# Tuning an antibody Fv against a MerR-type domain

The target is an HTH merR-type domain-containing protein from Lentilactobacillus, and the sequence used may be just one domain of it. The site is mostly helical, with flanking loops, and mixes aromatic, aliphatic and charged side chains.

Target sequence: MKLTLNETAARFNVTPAVIDDYIKNGLVPSRTDATAVADFDETDMYWMDMVHCFIENGSSIDDVKQLIKHCNI

Starting Fv: VH: EVQLLESGGGLVQPGGSLRLSCAASGFTFSSKNMSWVRQAPGKGLEWVSAIFKIFGFTYYADSVKGRFTISRDNSKNTLYLQMNSLRAEDTAVYYCAKHQFYLDYWGQGTLVTVSS VL: DIQMTQSPSSLSASVGDRVTITCRASQSDGVFFNWYQQKPGKAPKLLIYAADRLQSGVPSRFSGSGSGTDFTLTISSLQPEDFATYYCQQLDVDLPWTFGQGTKVEIK

Folding the sequences together gives this model.
């Protein structure tokens, strides 16, 4: 399954700009290229869903960045 | 207030089938991801299957792919696990759990025993 | 596939002791680390999420730390109710999410 930016935004009931923000801020660990805002697969979708849940429950972008740690060694 | 209650466990012969149910209350069922986690007697925890609120997209551990099917009925607030072609190594307590990215509430578990 | 190895597999300690349990991932590509407590005959209970954040209602004597491949759960002053098995869990970018094998804590 591959979804466009617009299809993805519709599935979360947000604007495409919100999805773009998630990716540009590094909140989607399965997306290593911050400019890759198309062709979303199931892995992207479940990470976006997790991020979206935090944001909807009042977390800031910075709070979510602190929660989502890539292994950095 | 949150409650998850598993049922449907029991004794079954190898090759047999069982369907587990998990009745949920105290939260908006359709807005949460749901998982099955199992624990063989005296062993650790194994993530078996998940169903995600987004798309109804599903996950299965390699050990159960093709044999187990997770499903949910949002109108009944119930999660299901259909287990086919059961093997002795499937013997475990099966827990249902709700989550976003950590398992914050778990049911009490239901025992499945696969034995001749 | 990431493997999680806990150390020690079991330990005995006295009430009031500082207890440290470590968890090592086979690769450094995990995204979150969580810790669970399981008492005999009960379901697991979440203690720590995202390596170092306490779940609501968890006593402040529990703490978590670590990054990369090495993570630690610390109980600063062991209490009788802390007799349990402790599991780490890593959420990788890709599924499956894996649990450590468990560490059994026994009170001397």
């Amino acid at each position: 399954m591959k979804l466009t930016l617009n299809e993805t935004a519709a599935r979360f009931n947000v604007t495409p700009a919100v999805i773009d923000d998630y990716i540009k801020n590094g909140l989607v660990p399965s997306r290593t290229d911050a400019t890759a805002v198309a062709d979303f697969d199931e892995t992207d979708m479940y990470w976006m869903d997790m991020v979206h849940c935090f944001i909807e429950n009042g977390s800031s972008i910075d709070d979510v960045k602190q929660l989502i740690k890539h292994c950095n060694i | 207030e949150v409650q998850l209650l598993e049922s449907g466990g029991g004794l079954v012969q190898p090759g047999g089938s069982l369907r587990l149910s998990c009745a949920a209350s105290g939260f908006t069922f359709s807005s949460k991801n749901m998982s099955w986690v199992r624990q063989a007697p005296g062993k650790g925890l194994e993530w078996v299957s998940a169903i995600f609120k987004i798309f109804g997209f599903t996950y299965y551990a390699d050990s159960v792919k093709g044999r187990f099917t997770i499903s949910r009925d949002n109108s009944k607030n119930t999660l299901y696990l259909q287990m086919n072609s059961l093997r002795a190594e499937d013997t475990a307590v099966y827990y249902c759990a709700k989550h976003q990215f950590y398992l914050d509430y778990w049911g009490q578990g239901t025992l499945v025993t696969v034995s001749s | 596939d990431i493997q999680m190895t806990q150390s020690p597999s079991s330990l005995s300690a006295s009430v009031g002791d500082r207890v440290t349990i470590t968890c090592r991932a086979s690769q450094s590509d995990g995204v979150f680390f969580n810790w669970y407590q399981q008492k005999p005959g009960k379901a697991p209970k979440l203690l720590i999420y995202a390596a170092d954040r306490l779940q609501s209602g968890v006593p402040s004597r529990f703490s978590g730390s670590g990054s990369g491949t090495d993570f630690t759960l610390t109980i600063s002053s062991l209490q009788p109710e802390d007799f349990a098995t402790y599991y780490c869990q890593q959420l990788d970018v890709d599924l499956p999410w894996t649990f450590g094998q468990g560490t059994k804590v026994e009170i001397k």

Numbering runs sequentially along each chain. Antibody residues are marked heavy or light, and the residues they contact belong to the target. All structures are models, and every verdict on binding is a prediction drawn from them rather than a measurement. Each step is compared with the working design, the best so far.

## Step 1: light F32D/A50V

Light Phe32 in CDR-L1 becomes aspartate, and light Ala50 in CDR-L2 becomes valine. The starting Fv has no reliable placement on the target, so neither has assignable contacts. The pair is predicted to be damaging and is dropped. The variant also fails to settle, leaving no contacts to explain the result.

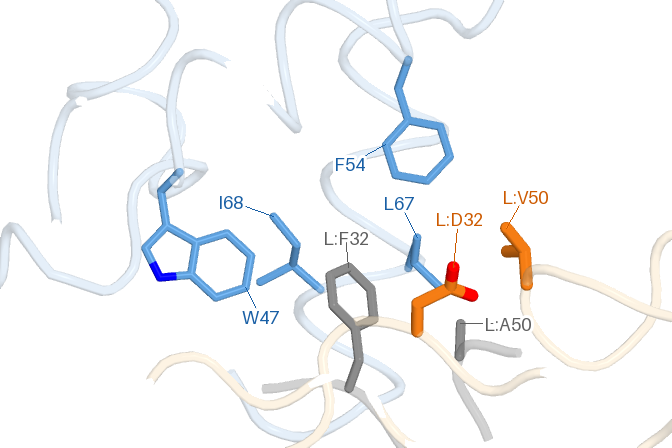
Light F32D/A50V near target Trp47, Phe54, Leu67 and Ile68, with old side chains gray, new ones orange and target residues blue. Each close-up shows one of several predicted models, with close polar atoms joined by dashes; the text counts only contacts that most of the models share.

## Step 2: heavy F55W/H99Q

Heavy Phe55 in CDR-H2 and heavy His99 in CDR-H3, likewise without defined partners, become tryptophan and glutamine. This is predicted to be highly advantageous and becomes the working design.

A defined complex emerges, with heavy Trp55 against Met1, Leu3, Asp41, Glu42 and Met45. Heavy Gln99 makes no persistent contact. The larger ring may help seat the loop, though the glutamine could contribute indirectly.

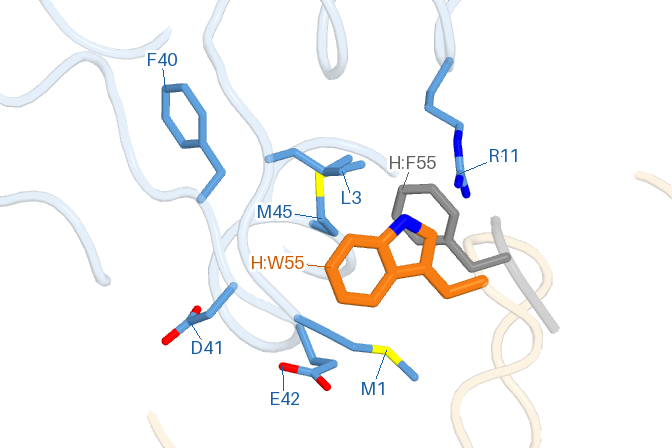
Heavy F55W with target Met1, Leu3, Arg11, Phe40, Asp41, Glu42 and Met45.

## Step 3: light D92S/V93L

In CDR-L3, light Asp92 grazes Trp47, while light Val93 rests on Pro29 and Ser30 and hydrogen-bonds through its backbone to Tyr46 and Trp47. Changing them to serine and leucine is predicted to destabilize the complex, so neither is kept.

Light Ser92 remains marginal, and light Leu93 loses Ser30 and the Tyr46 bond. CDR-H2 contacts shift too, suggesting that the longer side chain may nudge the whole Fv.

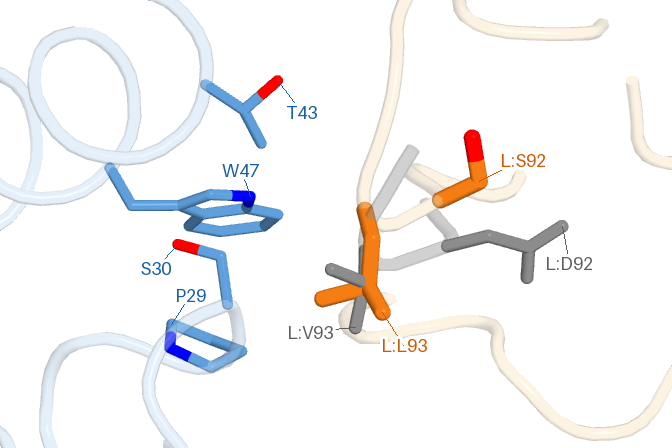
Light D92S/V93L with target Pro29, Ser30, Thr43 and Trp47.

## Step 4: heavy Q100R, light D52N

Heavy Gln100 lies against Met50 and Phe54 and hydrogen-bonds to the Met50 backbone. Light Asp52 packs and hydrogen-bonds with His70. The prediction for arginine and asparagine here is severely damaging, and the working design stands.

Heavy Arg100 retains only Phe54, and light Asn52 scarcely reaches His70. Both hydrogen bonds are gone, and either loss could matter.

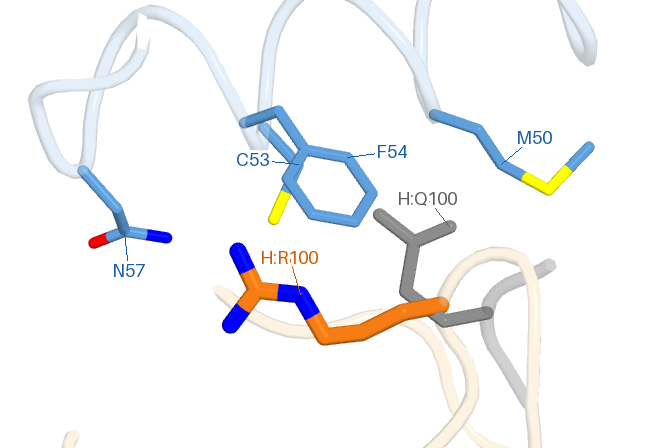
Heavy Q100R with target Met50, Cys53, Phe54 and Asn57.

## Step 5: heavy F57S, light L95F

Heavy Phe57 contacts Glu42 and Tyr46, and light Leu95 also leans on Tyr46. Substituting serine and phenylalanine, respectively, is predicted to be damaging, and the pair is set aside.

Light Phe95 still meets Tyr46, but heavy Ser57 only brushes Glu42. The added ring apparently does not make up for the one removed.

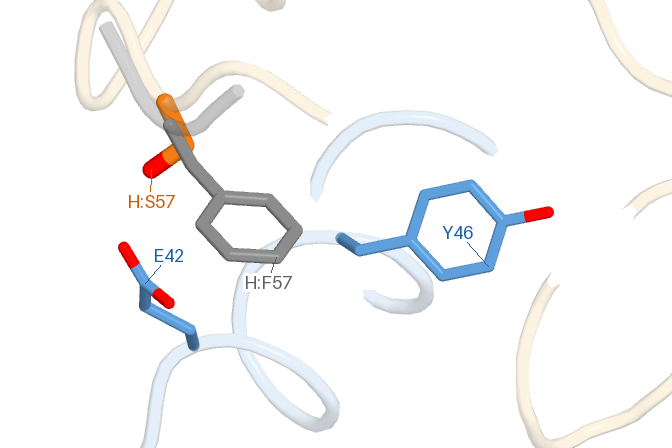
Heavy F57S with target Glu42 and Tyr46.

## Step 6: heavy N33I/F52L

Heavy Asn33 in CDR-H1 hydrogen-bonds to Asp49, and heavy Phe52 in CDR-H2 packs against Tyr46. Isoleucine and leucine in their places are predicted to stabilize the complex greatly, and both are carried forward.

Heavy Ile33 covers Tyr46, Asp49 and Met50, while heavy Leu52 fits against Met45, Tyr46 and Asp49. Heavy Lys53 gains a backbone hydrogen bond to Asp49, and heavy Phe57 takes over Met1 and Leu3 from heavy Trp55. Together, the branched side chains probably fit this helix closely enough to outweigh the lost asparagine bond.

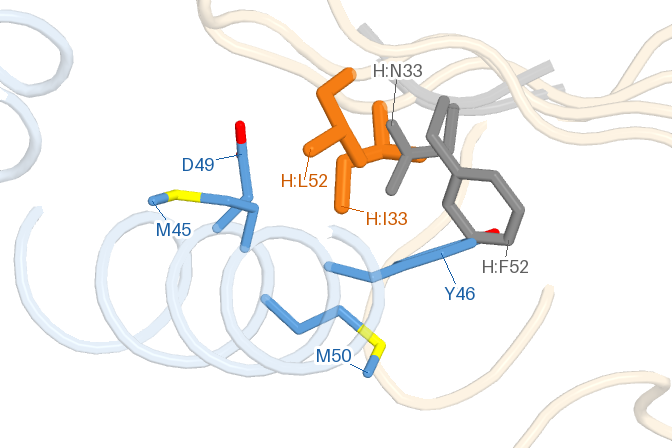
Heavy N33I/F52L with target Met45, Tyr46, Asp49 and Met50.

## Step 7: heavy F57Y, light S28P

Heavy Phe57 now sits among Met1, Leu3, Glu42 and Met45, and light Ser28 grazes Ile73. They become tyrosine and proline. The result is predicted to be strongly damaging and is discarded.

Heavy Tyr57 loses Met1 and Leu3, and light Pro28 has no lasting contact. A hydroxyl may fit poorly in this largely nonpolar patch, although proline could also distort CDR-L1.

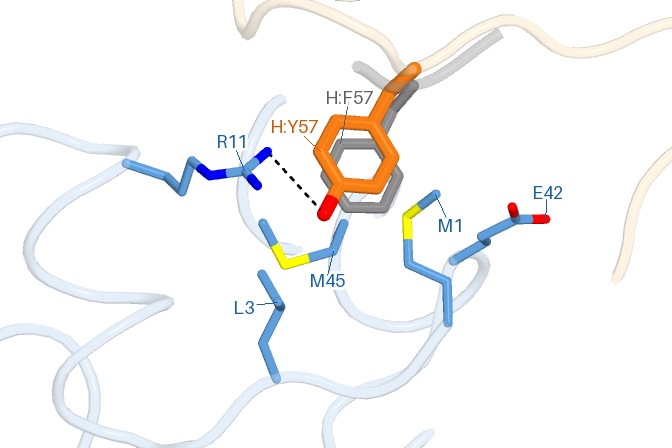
Heavy F57Y with target Met1, Leu3, Arg11, Glu42 and Met45.

## Step 8: heavy L52K, light W97V

Heavy Leu52, against Met45, Tyr46 and Asp49, becomes lysine. Light Trp97, against Tyr46, Trp47 and Met50, becomes valine. A large destabilization is predicted, and neither substitution stays.

No reliable pose survives. Burying a charge is probably costly even near Asp49, and valine cannot fill the space of an indole.

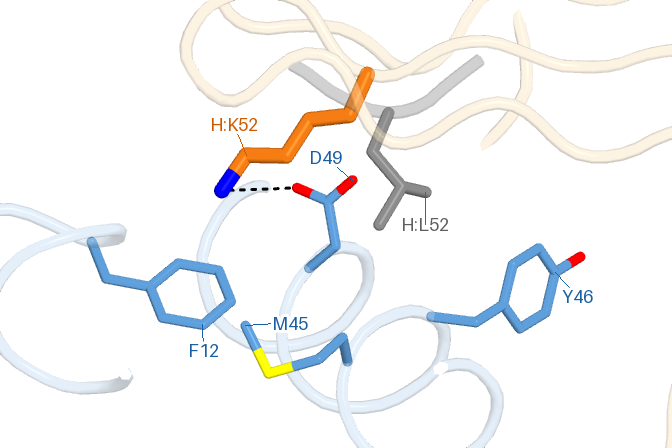
Heavy L52K with target Phe12, Met45, Tyr46 and Asp49.

## Step 9: heavy I54N/F57Y

Heavy Ile54 packs against Arg11, Phe12 and Met45, with a backbone hydrogen bond to Asp49. It becomes asparagine, while heavy Phe57, over Met1, Leu3, Glu42 and Met45, again becomes tyrosine. This pair is predicted to be very damaging and is dropped.

The Fv has no dependable placement. Both substitutions add polarity where CDR-H2 covers hydrophobic side chains, a plausible cause.

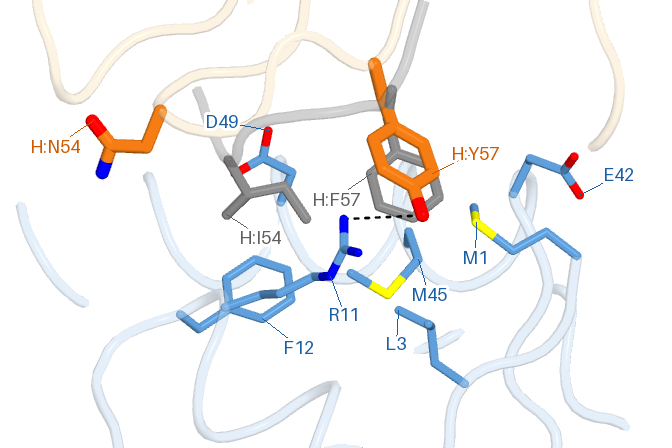
Heavy I54N/F57Y with target Met1, Leu3, Arg11, Phe12, Glu42, Met45 and Asp49.

## Step 10: heavy Y59D/F101R

Heavy Tyr59 lies on Glu42 and Tyr46 and hydrogen-bonds to the Glu42 backbone. Heavy Phe101 nestles among Trp47, Met50, Val51, Phe54, Val64 and Leu67. Introducing aspartate and arginine is predicted to destabilize the complex severely, so the working design is unchanged.

The pose becomes uncertain. Arginine would put a charge in a hydrophobic pocket, and aspartate might be repelled by Glu42.

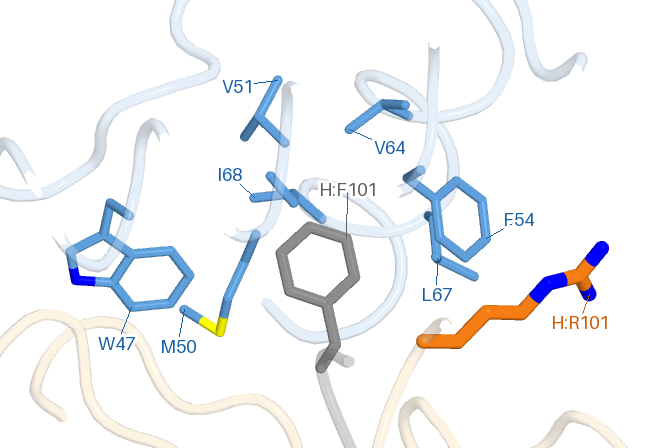
Heavy F101R, laid onto the earlier design's pose, with target Trp47, Met50, Val51, Phe54, Val64, Leu67 and Ile68.

## Step 11: heavy F57H, light F33E

Histidine replaces heavy Phe57 at the Met1, Leu3, Glu42 and Met45 patch, and glutamate replaces light Phe33, which just reaches Cys71. The combination is predicted to be highly damaging and is not retained.

Heavy His57 holds no consistent contact, and light Glu33 stays peripheral. The smaller, polar ring seems a poor match, though the glutamate may also unsettle its own loop.

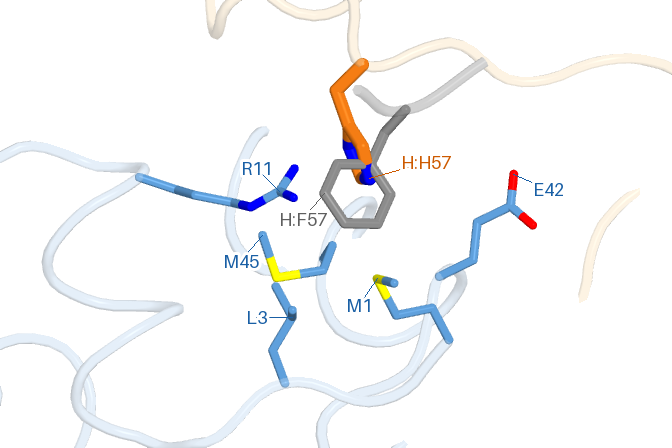
Heavy F57H with target Met1, Leu3, Arg11, Glu42 and Met45.

## Step 12: heavy F57A, light V31T

Heavy Phe57, on that same patch, becomes alanine. Light Val31, against Pro29 and Trp47, becomes threonine. Binding is predicted to be greatly destabilized, and both are discarded.

The model finds no convincing pose. Alanine removes the ring, while threonine keeps valine's shape but adds a hydroxyl, so both probably weaken nonpolar packing.

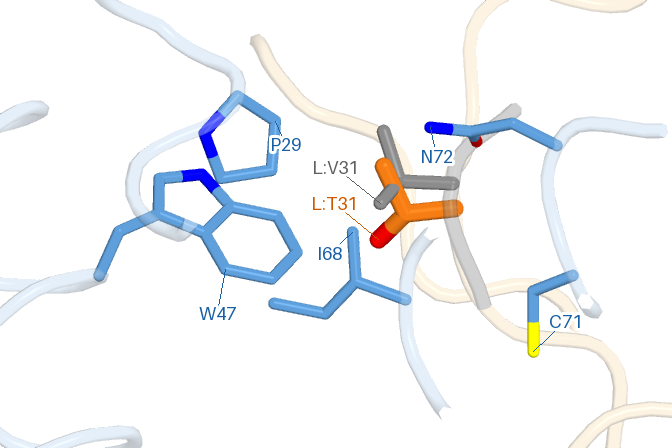
Light V31T with target Pro29, Trp47, Ile68, Cys71 and Asn72.

## Step 13: heavy K53Y, light V31F

Heavy Lys53 forms a salt bridge and a backbone hydrogen bond with Asp49, hydrogen-bonds to His52 and touches Phe12. Light Val31 rests on Pro29 and Trp47. Tyrosine and phenylalanine at these positions are predicted to be severely damaging, and the working design holds.

Again the pose is unresolved. Tyrosine cannot form the salt bridge, and phenylalanine may be too bulky for valine's niche.

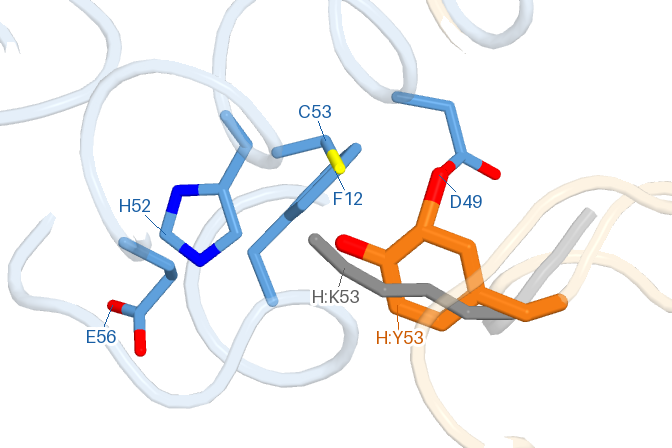
Heavy K53Y with target Phe12, Asp49, His52, Cys53 and Glu56.

## Step 14: heavy A50V/Y59F

Heavy Ala50 and heavy Tyr59 both touch Tyr46, and the tyrosine also packs on Glu42 and bonds to its backbone. Changing them to valine and phenylalanine is predicted to be damaging, so they are left behind.

Both keep their packing partners, but the Glu42 hydrogen bond disappears with the hydroxyl. Heavy Ile33 also loses Tyr46, perhaps crowded by the valine, and heavy Lys53 loses its bond to His52.

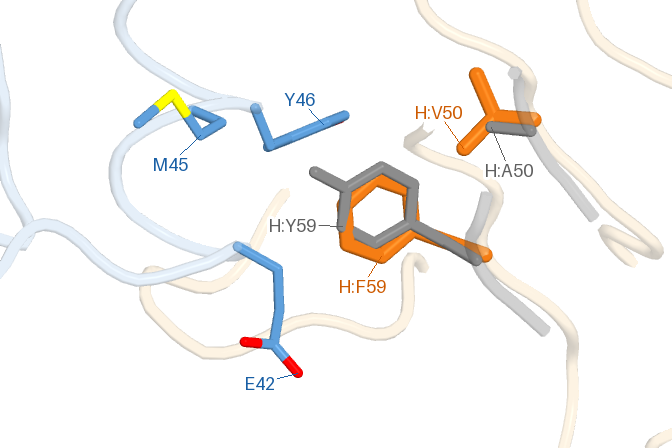
Heavy A50V/Y59F with target Glu42, Met45 and Tyr46.

## Step 15: heavy K32Y/Y102W

Heavy Lys32 only skims Cys53 and Asn57, and heavy Tyr102 lies against Phe54. Substituting tyrosine and tryptophan is predicted to be advantageous, giving a new working design.

Heavy Tyr32 packs on Cys53 and hydrogen-bonds to Asn57. Heavy Trp102 keeps Phe54 and reaches Leu67, which light Ala50 gives up. The rings probably fill out this side of the interface, though their contributions cannot be separated.

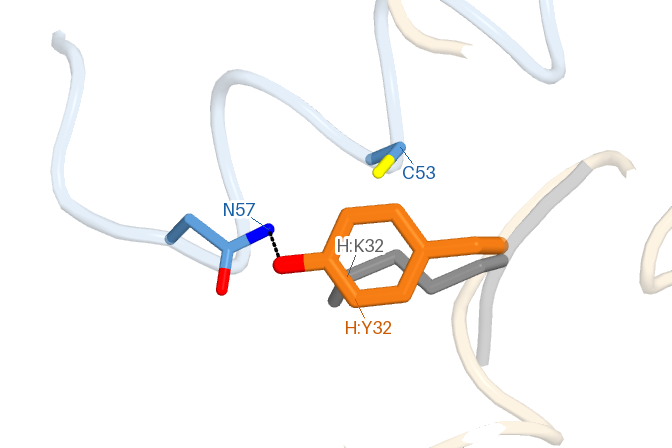
Heavy K32Y with target Cys53 and Asn57.

## Step 16: heavy I33S/W55G

Heavy Ile33 covers Tyr46, Asp49 and Met50, while heavy Trp55 now lies along Arg11 and bonds to it through its backbone. Trimming them to serine and glycine is predicted to destabilize the complex, and the pair is dropped.

Heavy Ser33 hydrogen-bonds to Asp49, as the original asparagine did, and heavy Gly55 keeps the backbone bond. Both lose their packing, which those bonds apparently cannot replace.

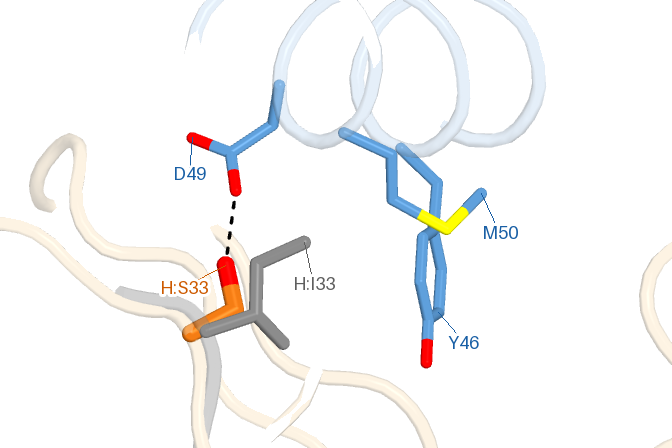
Heavy I33S with target Tyr46, Asp49 and Met50.

## Step 17: heavy K53R/F57V

Heavy Lys53 engages Asp49 and His52, and heavy Phe57 covers Met1, Leu3, Glu42 and Met45. With arginine and valine there, the prediction is strongly damaging, and neither is kept.

Heavy Arg53 retains the Asp49 salt bridge and adds one to Glu56, but loses His52. Heavy Val57 reaches only Met1. The extra charge pairing seems insufficient to offset the lost contacts.

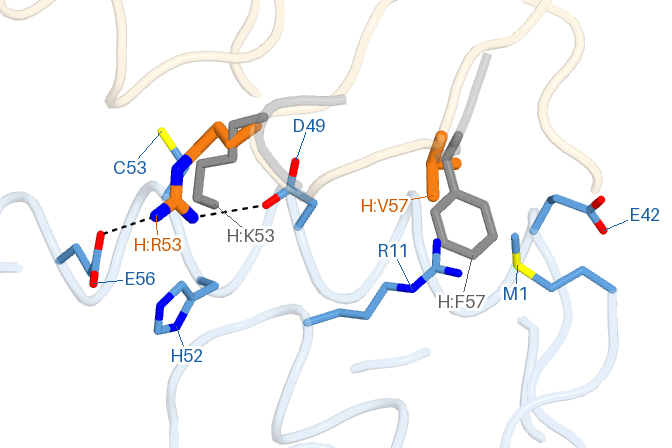
Heavy K53R/F57V with target Met1, Arg11, Glu42, Asp49, His52, Cys53 and Glu56.

## What this target wants from a binder

The best design comes from step 15 and carries heavy K32Y/N33I/F52L/F55W/H99Q/Y102W, with the light chain unchanged. Its modeled interface is confident, and it is predicted to bind far better than the starting Fv.

Final Fv: VH: EVQLLESGGGLVQPGGSLRLSCAASGFTFSSYIMSWVRQAPGKGLEWVSAILKIWGFTYYADSVKGRFTISRDNSKNTLYLQMNSLRAEDTAVYYCAKQQFWLDYWGQGTLVTVSS VL: DIQMTQSPSSLSASVGDRVTITCRASQSDGVFFNWYQQKPGKAPKLLIYAADRLQSGVPSRFSGSGSGTDFTLTISSLQPEDFATYYCQQLDVDLPWTFGQGTKVEIK

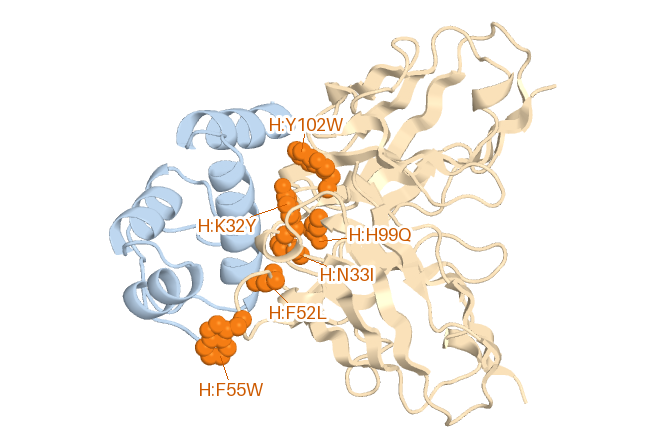
The final complex, with the target pale blue, the Fv pale orange and side chains that differ from the start as orange spheres.

Because substitutions came in pairs, preferences at individual positions are inferences. The predictions favor close nonpolar packing along the target helix from Met45 to Phe54. Heavy Ile33 and Leu52 supply branched side chains around Tyr46, with small heavy Ala50 beside them. Heavy Phe101 fills the hydrophobic pocket, while light Trp97 and compact light Val31 and Val93 surround Trp47.

Toward the target's N-terminus, the models favor hydrophobic heavy Ile54, Trp55 and Phe57. Every pair that replaces heavy Phe57, whether with serine, tyrosine, histidine, alanine or valine, is predicted to be damaging. On the other flank, aromatic heavy Tyr32 and Trp102 extend coverage over Cys53, Phe54, Asn57 and Leu67.

The favored polar contacts are specific: heavy Lys53 with Asp49 and His52, heavy Tyr59 with the Glu42 backbone, heavy Gln99 with Tyr46, and light Asp52 with His70. The predictions argue against disturbing the bonds of heavy Lys53, heavy Tyr59 and light Asp52, putting charges into the hydrophobic core, enlarging the snug valines, or trading broad packing for a lone hydrogen bond.